The binder covered a largely helical surface of 7,8-dihydroneopterin aldolase, together with the enzyme's C-terminal tail.

Target sequence: MLGEIIIDELQVTTIIGCMDSERTTKQPLIISLAIQYDMQEAAKTDTIEKALNYAQLSEDIKTYVESSEHYILESLAQRIFDIVFNYPQALKASLFIYKPDAISYTKRVGLKLSQVRKPLISHDKSRSDQLIWND

Starting nanobody (VHH) sequence: QVQLQESGGGLVQPGGSLRLSCAASGSISSIFKMGWYRQVPGKERELVATIFVFGVKNFADSARGRFTISRGNAKNTVYLQMNNLKPEDTAVYYCWSRLFGNSGGKTWGQGTQVTVSS

A model of the two together, with the target as the first chain:
Amino acid sequence: MLGEIIIDELQVTTIIGCMDSERTTKQPLIISLAIQYDMQEAAKTDTIEKALNYAQLSEDIKTYVESSEHYILESLAQRIFDIVFNYPQALKASLFIYKPDAISYTKRVGLKLSQVRKPLISHDKSRSDQLIWND
Amino acid sequence: QVQLQESGGGLVQPGGSLRLSCAASGSISSIFKMGWYRQVPGKERELVATIFVFGVKNFADSARGRFTISRGNAKNTVYLQMNNLKPEDTAVYYCWSRLFGNSGGKTWGQGTQVTVSS
């Protein structure tokens, strides 16, 4: 049973952008995620340990993003995917990030991306989609 | 599971410096972030500094500009360098970590005393 966890419009404030003013002043960002996982075992057993913990995932994303100082949305997006795919249940993720009120003649400007979990390689040090505290 | 052991606390005069160390052992590859809290008796623990697996760092306002956080060459050790220490920095300092995933509760060290006094 494939389903999606939705994290809709997570609000954060962060340093983002290349302009001198953007390097010193935090800006609002809005982050939406849809994360596919196989819900069959969680649904069958009614056990929280089998489900994707979206509350903790949301907190992990928020704390990281609010501490980060990325120059471009693409780099920030890659780190968000890195966090998501360290949750072993996550199979696919769709991400939408936008800056509210970034341009006066449009309501929002943002980035949409999708990523699928990469297969594991037997030598874990070479995996590009896995982060390890000790490299 | 991760286990944390602090060292480097002690007595120092105002304006002095100390470096705290936190050694992690166990499932250290699962660490999302590590850092330091401190506690003055009768008060809640307060965040001092955090370092994420990606190398991003965060500091409480009281620590910003005076403290730095880093990983050691062995990468299982996190350091808190505290400079220009003030009497208000007197506290028990706790290393802590959060792991990725559903098991990502906080893990705490036993604490190390820092005393800033003439």
């Amino acid at each position: 049973m494939l389903g999606e966890i939705i994290i809709d419009e997570l609000q954060v404030t962060t340093i983002i952008g290349c302009m001198d003013s953007e390097r010193t002043t935090k800006q609002p960002l809005i982050i939406s995620l849809a994360i596919q996982y196989d819900m069959q075992e969680a649904a069958k057993t009614d056990t929280i340990e089998k489900a994707l913990n979206y509350a903790q995932l949301s907190e992990d994303i928020k704390t990281y993003v609010e501490s980060s100082e990325h120059y471009i949305l693409e780099s920030l997006a890659q780190r968000i995917f890195d966090i998501v795919f360290n949750y072993p249940q996550a199979l696919k993720a769709s991400l939408f990030i936008y800056k509210p009120d970034a341009i006066s003649y449009t309501k929002r400007v943002g980035l949409k991306l999708s990523q699928v979990r990469k297969p594991l390689i037997s030598h874990d040090k070479s995996r590009s989609d896995q982060l390890i505290w000790n490299d | 599971q991760v286990q944390l052991q602090e060292s480097g606390g002690g007595l120092v005069q105002p304006g002095g410096s100390l470096r705290l160390s936190c050694a992690a052992s166990g499932s250290i590859s699962s660490i999302f972030k590590m850092g330091w809290y401190r506690q003055v008796p009768g008060k809640e623990r307060e965040l001092v500094a955090t370092i994420f697996v990606f190398g991003v760092k965060n500091f409480a306002d009281s620590a910003r500009g005076r403290f730095t956080i880093s990983r050691g060459n062995a990468k299982n050790t996190v350091y808190l360098q505290m400079n220009n220490l003030k009497p208000e920095d007197t506290a028990v300092y706790y290393c802590w970590s959060r792991l990725f995933g559903n098991s990502g509760g906080k893990t705490w060290g036993q604490g190390t005393q820092v005393t800033v006094s003439s």

Residues were numbered sequentially along each chain, not by an antibody convention. All structures and binding effects were predicted, not measured. In the starting model, binder F32, F52, F54, V56 and F100 lay against the helices, while binder I31, M34, V53 and several framework residues met target W133 in the tail. Each candidate carried mutations in the binder and was compared with the parent sequence, the best design up to that point.

Relative to the parent sequence, L99F in CDR3 was predicted to make a better binder, and it was retained. The leucine had no stable target contact, and the phenylalanine only grazed target Q56. The benefit may have been indirect, since binder F32 gained packing against target Y64 and binder R71 formed a salt bridge with target D135.

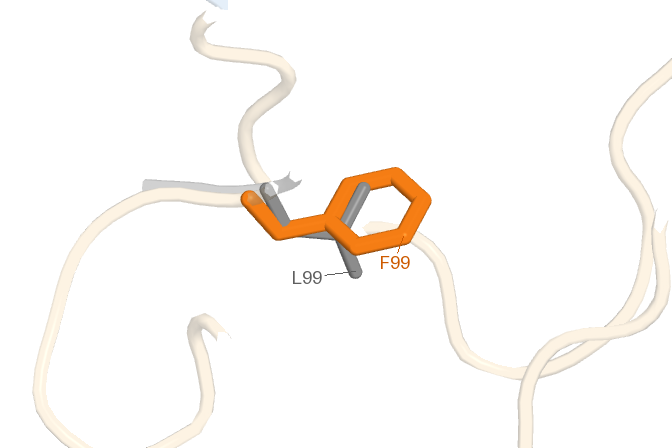
L99F, with the old side chain gray and the new one orange; target residues, blue in close-ups, were too distant to be drawn. Only one of the repeated predictions is pictured each time, with dashes for its possible hydrogen bonds; the text counts only contacts that most of the models share.

Modelling S30Y+M34Y in CDR1 suggested far poorer binding. In the parent sequence, S30 hydrogen-bonded to target N86 and M34 packed against target W133. The variant could not be placed reliably, and the two effects were not separated.

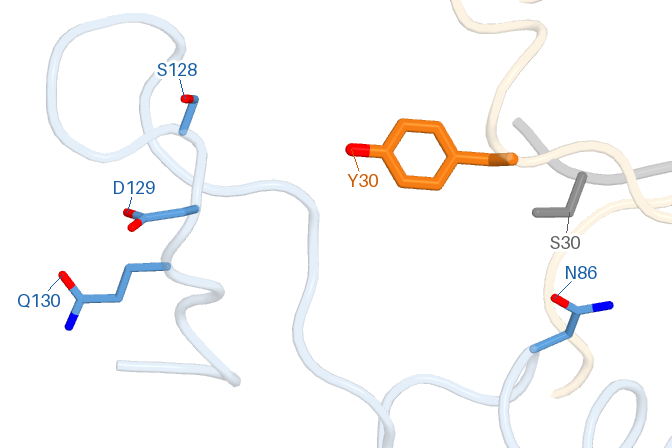
S30Y with target N86, S128, D129 and Q130.

The affinity of S30N+F100W was estimated to be far lower than that of the parent sequence. The mutations replaced the serine bonded to target N86 and a CDR3 ring resting on target I83, N86 and Y87. No dependable complex emerged, and either change could have been responsible.

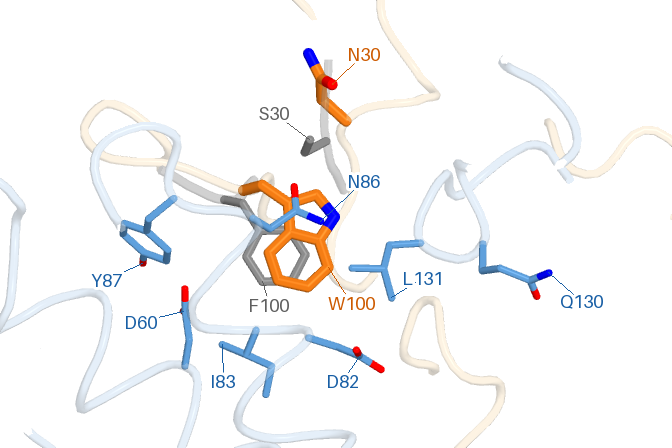
S30N+F100W with nearby target residues, including I83, N86 and Y87.

V53M in CDR2 gave a better predicted binder than the parent sequence and was carried forward. Valine had only brushed target Y64 and W133, whereas methionine packed against W133, plausibly because its longer, flexible side chain reached the indole more easily. Binder K75 and R98 gained hydrogen bonds to target W133 and Y87, respectively, while binder N102 lost those to the backbone of target A51 and N53.

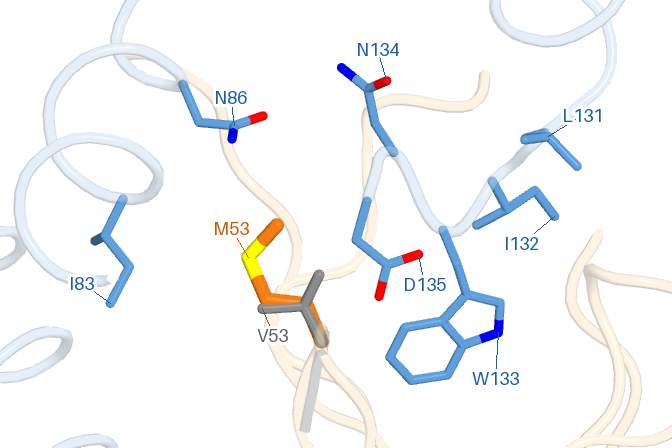
V53M with target I83, N86 and tail residues L131 to D135.

Calculations on F52H in CDR2 pointed to much poorer binding. Phenylalanine had spanned target T63, Y64 and S67, but histidine kept only Y64, suggesting that a smaller, more polar ring covered this helix poorly. Two framework contacts with the tail also disappeared, and a new salt bridge from binder K106 to target E59 did not compensate.

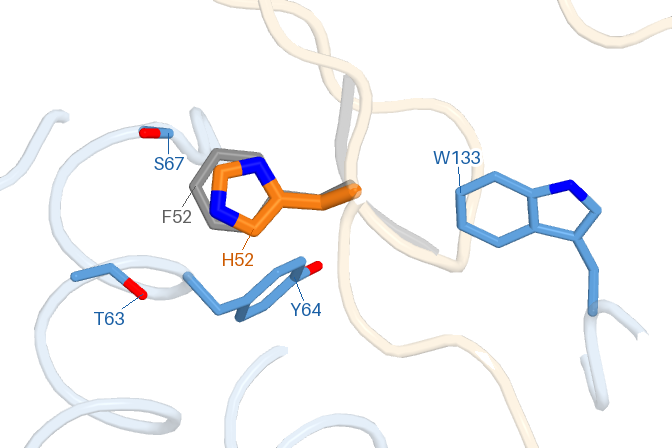
F52H with target T63, Y64, S67 and W133.

The estimated affinity of I31F in CDR1 fell below that of the parent sequence. Isoleucine had packed against target I132 and W133 and shared a backbone hydrogen bond with I132; phenylalanine held no persistent contact. Binder M34 and M53 also lost their packing on target W133, so the bulkier ring may have displaced the tail.

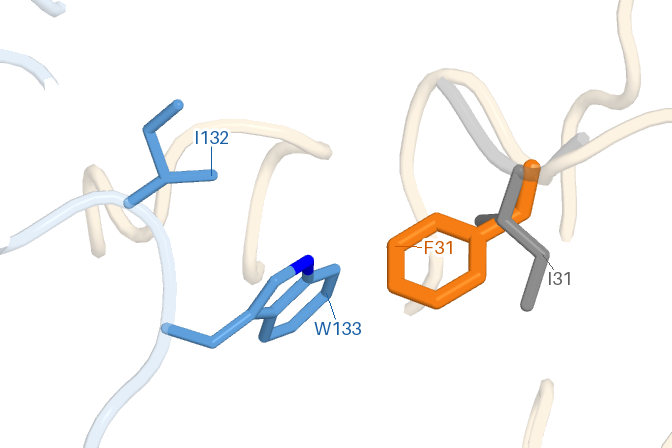
I31F with target I132 and W133.

Compared with the parent sequence, F32W+S103D was predicted to be a far poorer binder. Binder F32 in CDR1 had packed against target D60, Y64 and I83, while S103 in CDR3 skimmed target E49 and N53. Crowding by the indole or repulsion between the aspartate and target E49 was conceivable, but the complex was too uncertain to show either.

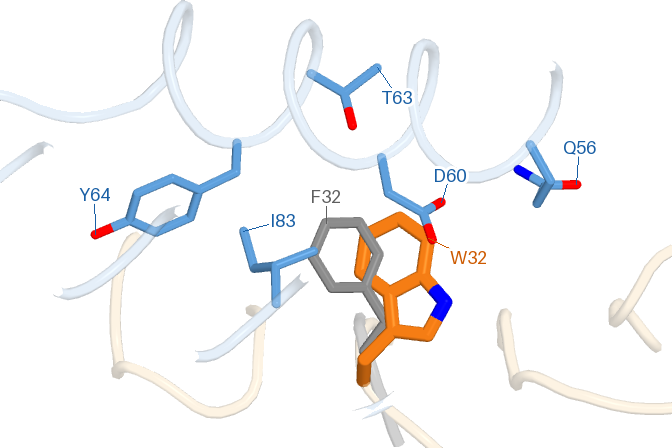
F32W, laid onto the earlier design's pose, with target Q56, D60, T63, Y64 and I83.

Modelling F52N suggested far weaker binding and yielded no trustworthy arrangement of the chains. A small polar amide replaced the ring that had covered target T63, Y64 and S67. Together with the histidine result, this implied a need for a broad nonpolar face at this position.

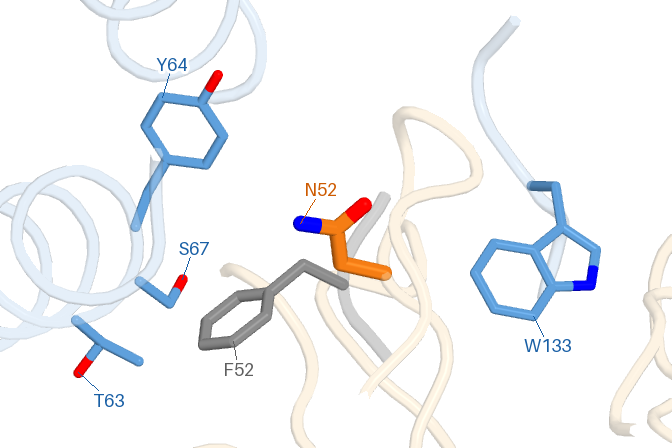
F52N with target T63, Y64, S67 and W133.

The affinity of K33S+N58H was estimated to exceed that of the parent sequence, and both mutations were kept. In CDR1, lysine had lightly touched target T63 and W133, and serine retained only the marginal W133 contact. In CDR2, histidine grazed target S67 much as asparagine had. These contacts did not explain the gain, and neither mutation could be credited alone.

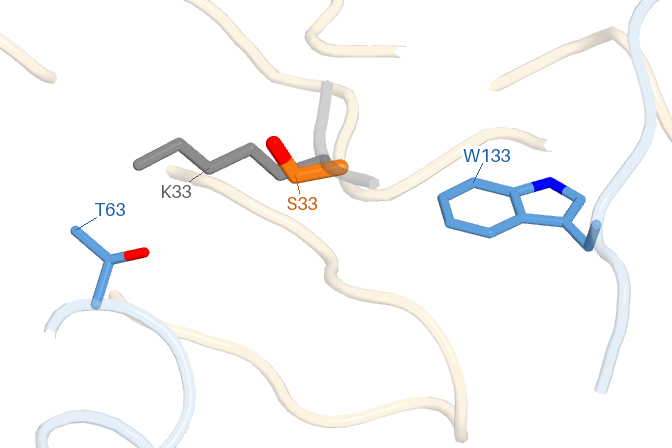
K33S with target T63 and W133.

S30Y alone made a binder computed to be about equivalent to the parent sequence, and it was not adopted. Tyrosine packed against target I132 and N134, where serine had made only glancing contacts with these residues, N86 and L131. This tolerance pointed to M34Y as the likelier cause of the earlier paired loss, although the parent sequence had since changed.

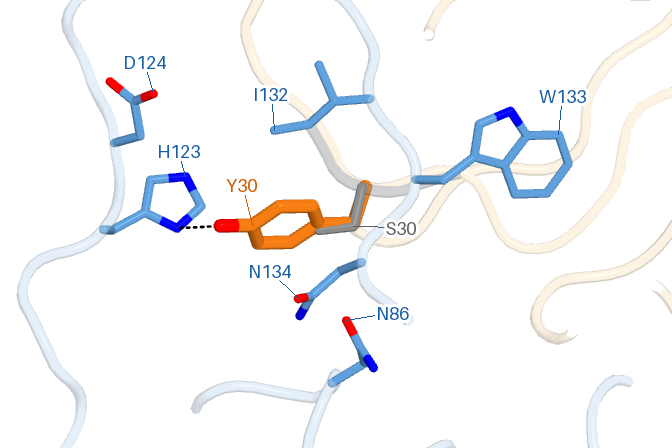
S30Y with nearby target residues, including N86, I132 and N134.

Evaluation of F54I+R98K predicted far poorer binding, with no reliable placement on the target. In CDR2, F54 had packed against target Y64, R79, D82 and D135. In CDR3, R98 had contacted target Q56, formed a salt bridge with D60 and hydrogen-bonded to Y87. The pair preserved hydrophobicity and charge, so the aromatic ring, the guanidinium group or both probably mattered.

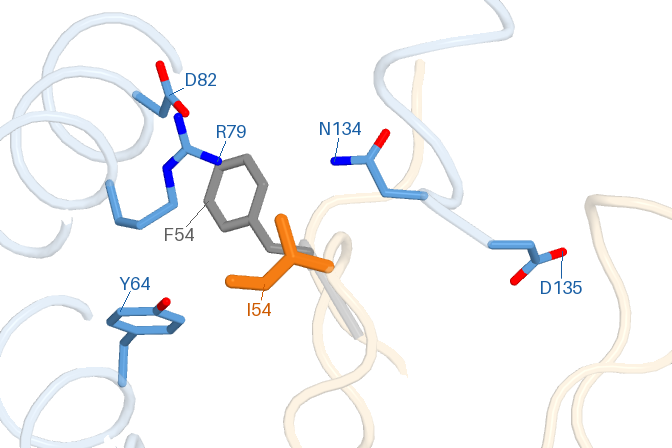
F54I with target Y64, R79, D82, N134 and D135.

The affinity of M53V+F54L was estimated to lie far below that of the parent sequence. The binder shifted, with valine meeting target L131, I132 and W133, and leucine keeping target Y64 and R79 but exchanging D82 and D135 for I83 and L131. Binder I31 lost its backbone bond to target I132. Because the pair also reversed a favorable mutation, the cost of F54L itself remained unresolved.

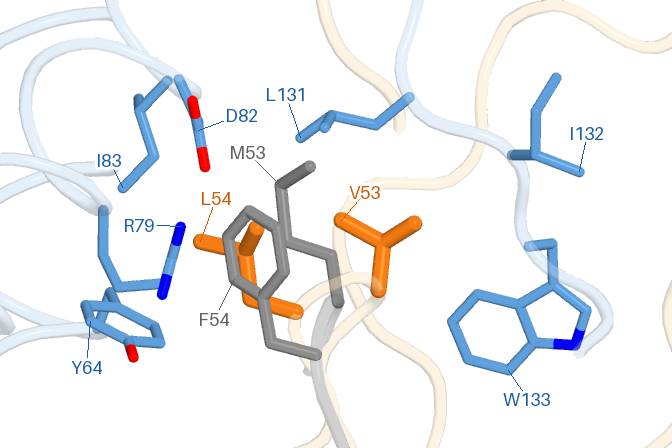
M53V+F54L with nearby target residues, including Y64, R79, D82 and W133.

Relative to the parent sequence, F32L made a much poorer predicted binder. No well-defined complex was obtained. Leucine remained hydrophobic but presumably could not fill the space among target D60, Y64 and I83 as the flat phenyl ring had.

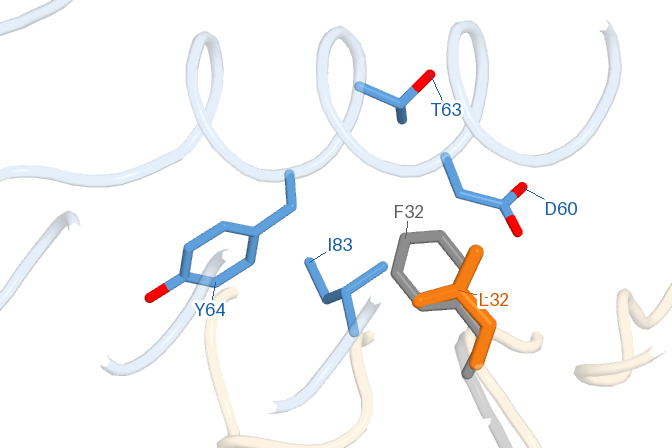
F32L with target D60, T63, Y64 and I83.

Modelling F32E suggested far poorer binding and left the binder's position uncertain. Glutamate would have removed the aromatic packing against target Y64 and I83 and brought a negative charge near target D60. Since leucine also fared badly, loss of the ring was the simplest shared explanation.

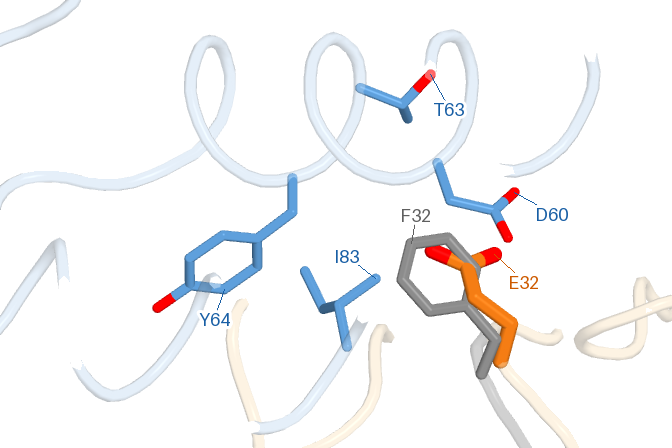
F32E with target D60, T63, Y64 and I83.

The estimated affinity of S29Y in CDR1 was close to that of the parent sequence, which remained in place. The backbone hydrogen bond to target I132 persisted, and tyrosine added packing against target L131. The main chain therefore seemed to matter more here than the side chain.

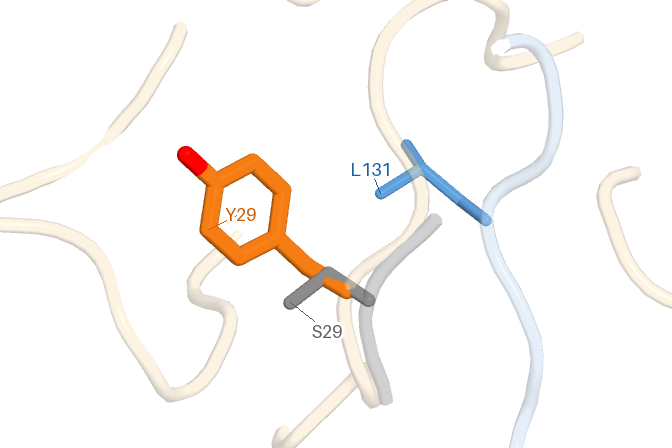
S29Y with target L131.

S30T was predicted to make a binder comparable to the parent sequence and was not kept. Threonine packed against target N134, which serine had only skimmed, while binder I51 lost contact with target W133. As with tyrosine, closer contact at this position brought no evident advantage.

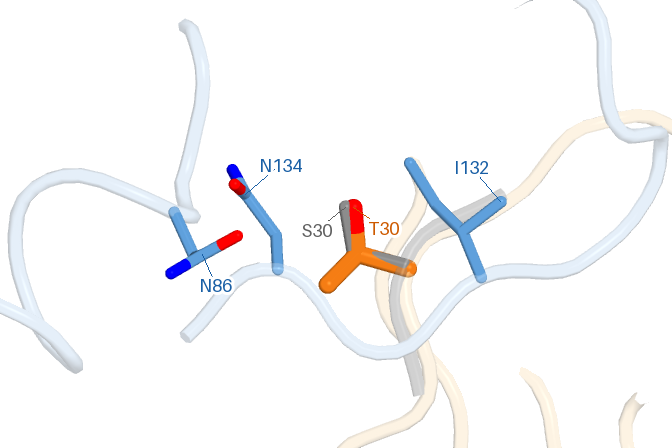
S30T with target N86, I132 and N134.

Calculations on F32W+F100D indicated far poorer binding, without a credible bound structure. One mutation enlarged the ring lying against target D60, Y64 and I83; the other substituted a carboxylate for the ring on target N86 and Y87. Both candidates containing F32W fared badly, but it was never tested alone.

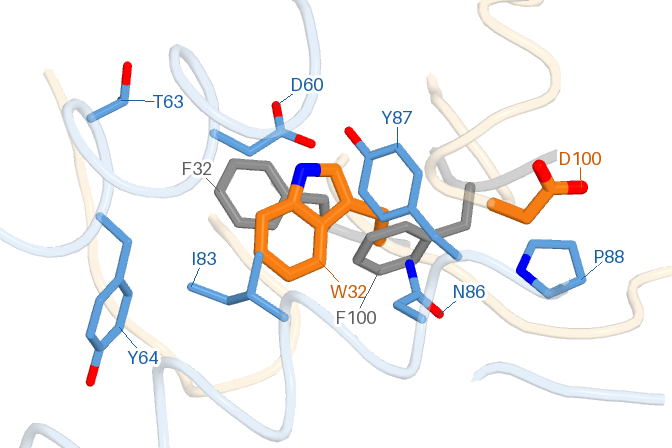
F32W+F100D with nearby target residues, including D60, Y64, I83, N86 and Y87.

The affinity of S33L was estimated to be lower than that of the parent sequence. Leucine traded a faint contact with target W133 for one with T63. Despite some new packing elsewhere, binder F54 lost its backbone hydrogen bond to target D135, and binder V56 left target S67 and S68. The larger side chain may have disturbed the neighboring CDR2.

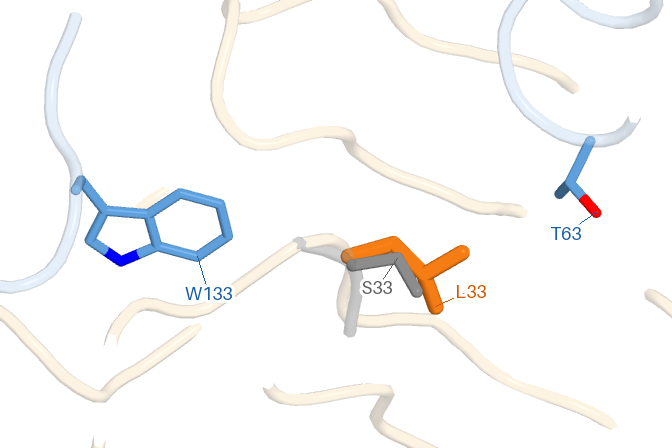
S33L with target T63 and W133.

The best design overall carried K33S+V53M+N58H+L99F. Its interface was modelled with confidence, and it was predicted to bind far better than the starting nanobody.

Final sequence: QVQLQESGGGLVQPGGSLRLSCAASGSISSIFSMGWYRQVPGKERELVATIFMFGVKHFADSARGRFTISRGNAKNTVYLQMNNLKPEDTAVYYCWSRFFGNSGGKTWGQGTQVTVSS

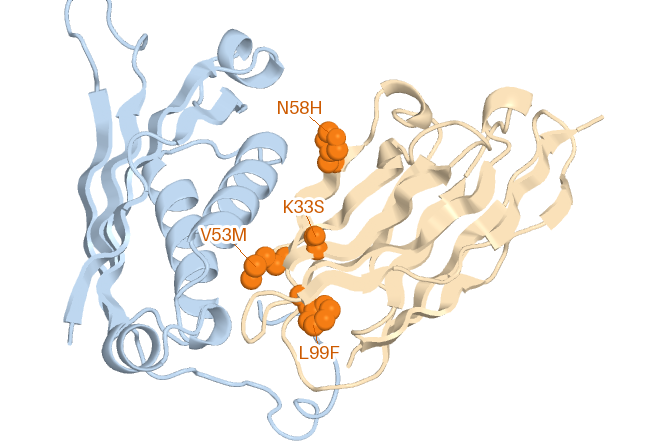
The final complex, with the target pale blue, the binder pale orange and side chains differing from the start as orange spheres.

Taken together, the predictions favored a binder that held both the helices and the tail. On the helices, the clearest preferences were for phenylalanine at binder positions 32 and 52, both against target Y64. Binder F54 and F100 supplied further aromatic packing, and R98 paired with target D60, although the case for keeping these three rested on combined mutations. At the tail, the models favored nonaromatic hydrophobic side chains around target W133, namely binder I31, M53 and probably M34, with backbone bonds from binder positions 29 and 31 to target I132. They also preferred phenylalanine at binder position 99 and a small serine at 33, introduced together with histidine at 58.

The changes to avoid in the binder, by these predictions, were leucine or glutamate at 32, smaller polar residues at 52, and added bulk at 31 or 33. Tyrosine at 29, and tyrosine or threonine at 30, were tolerated but offered no expected gain in affinity.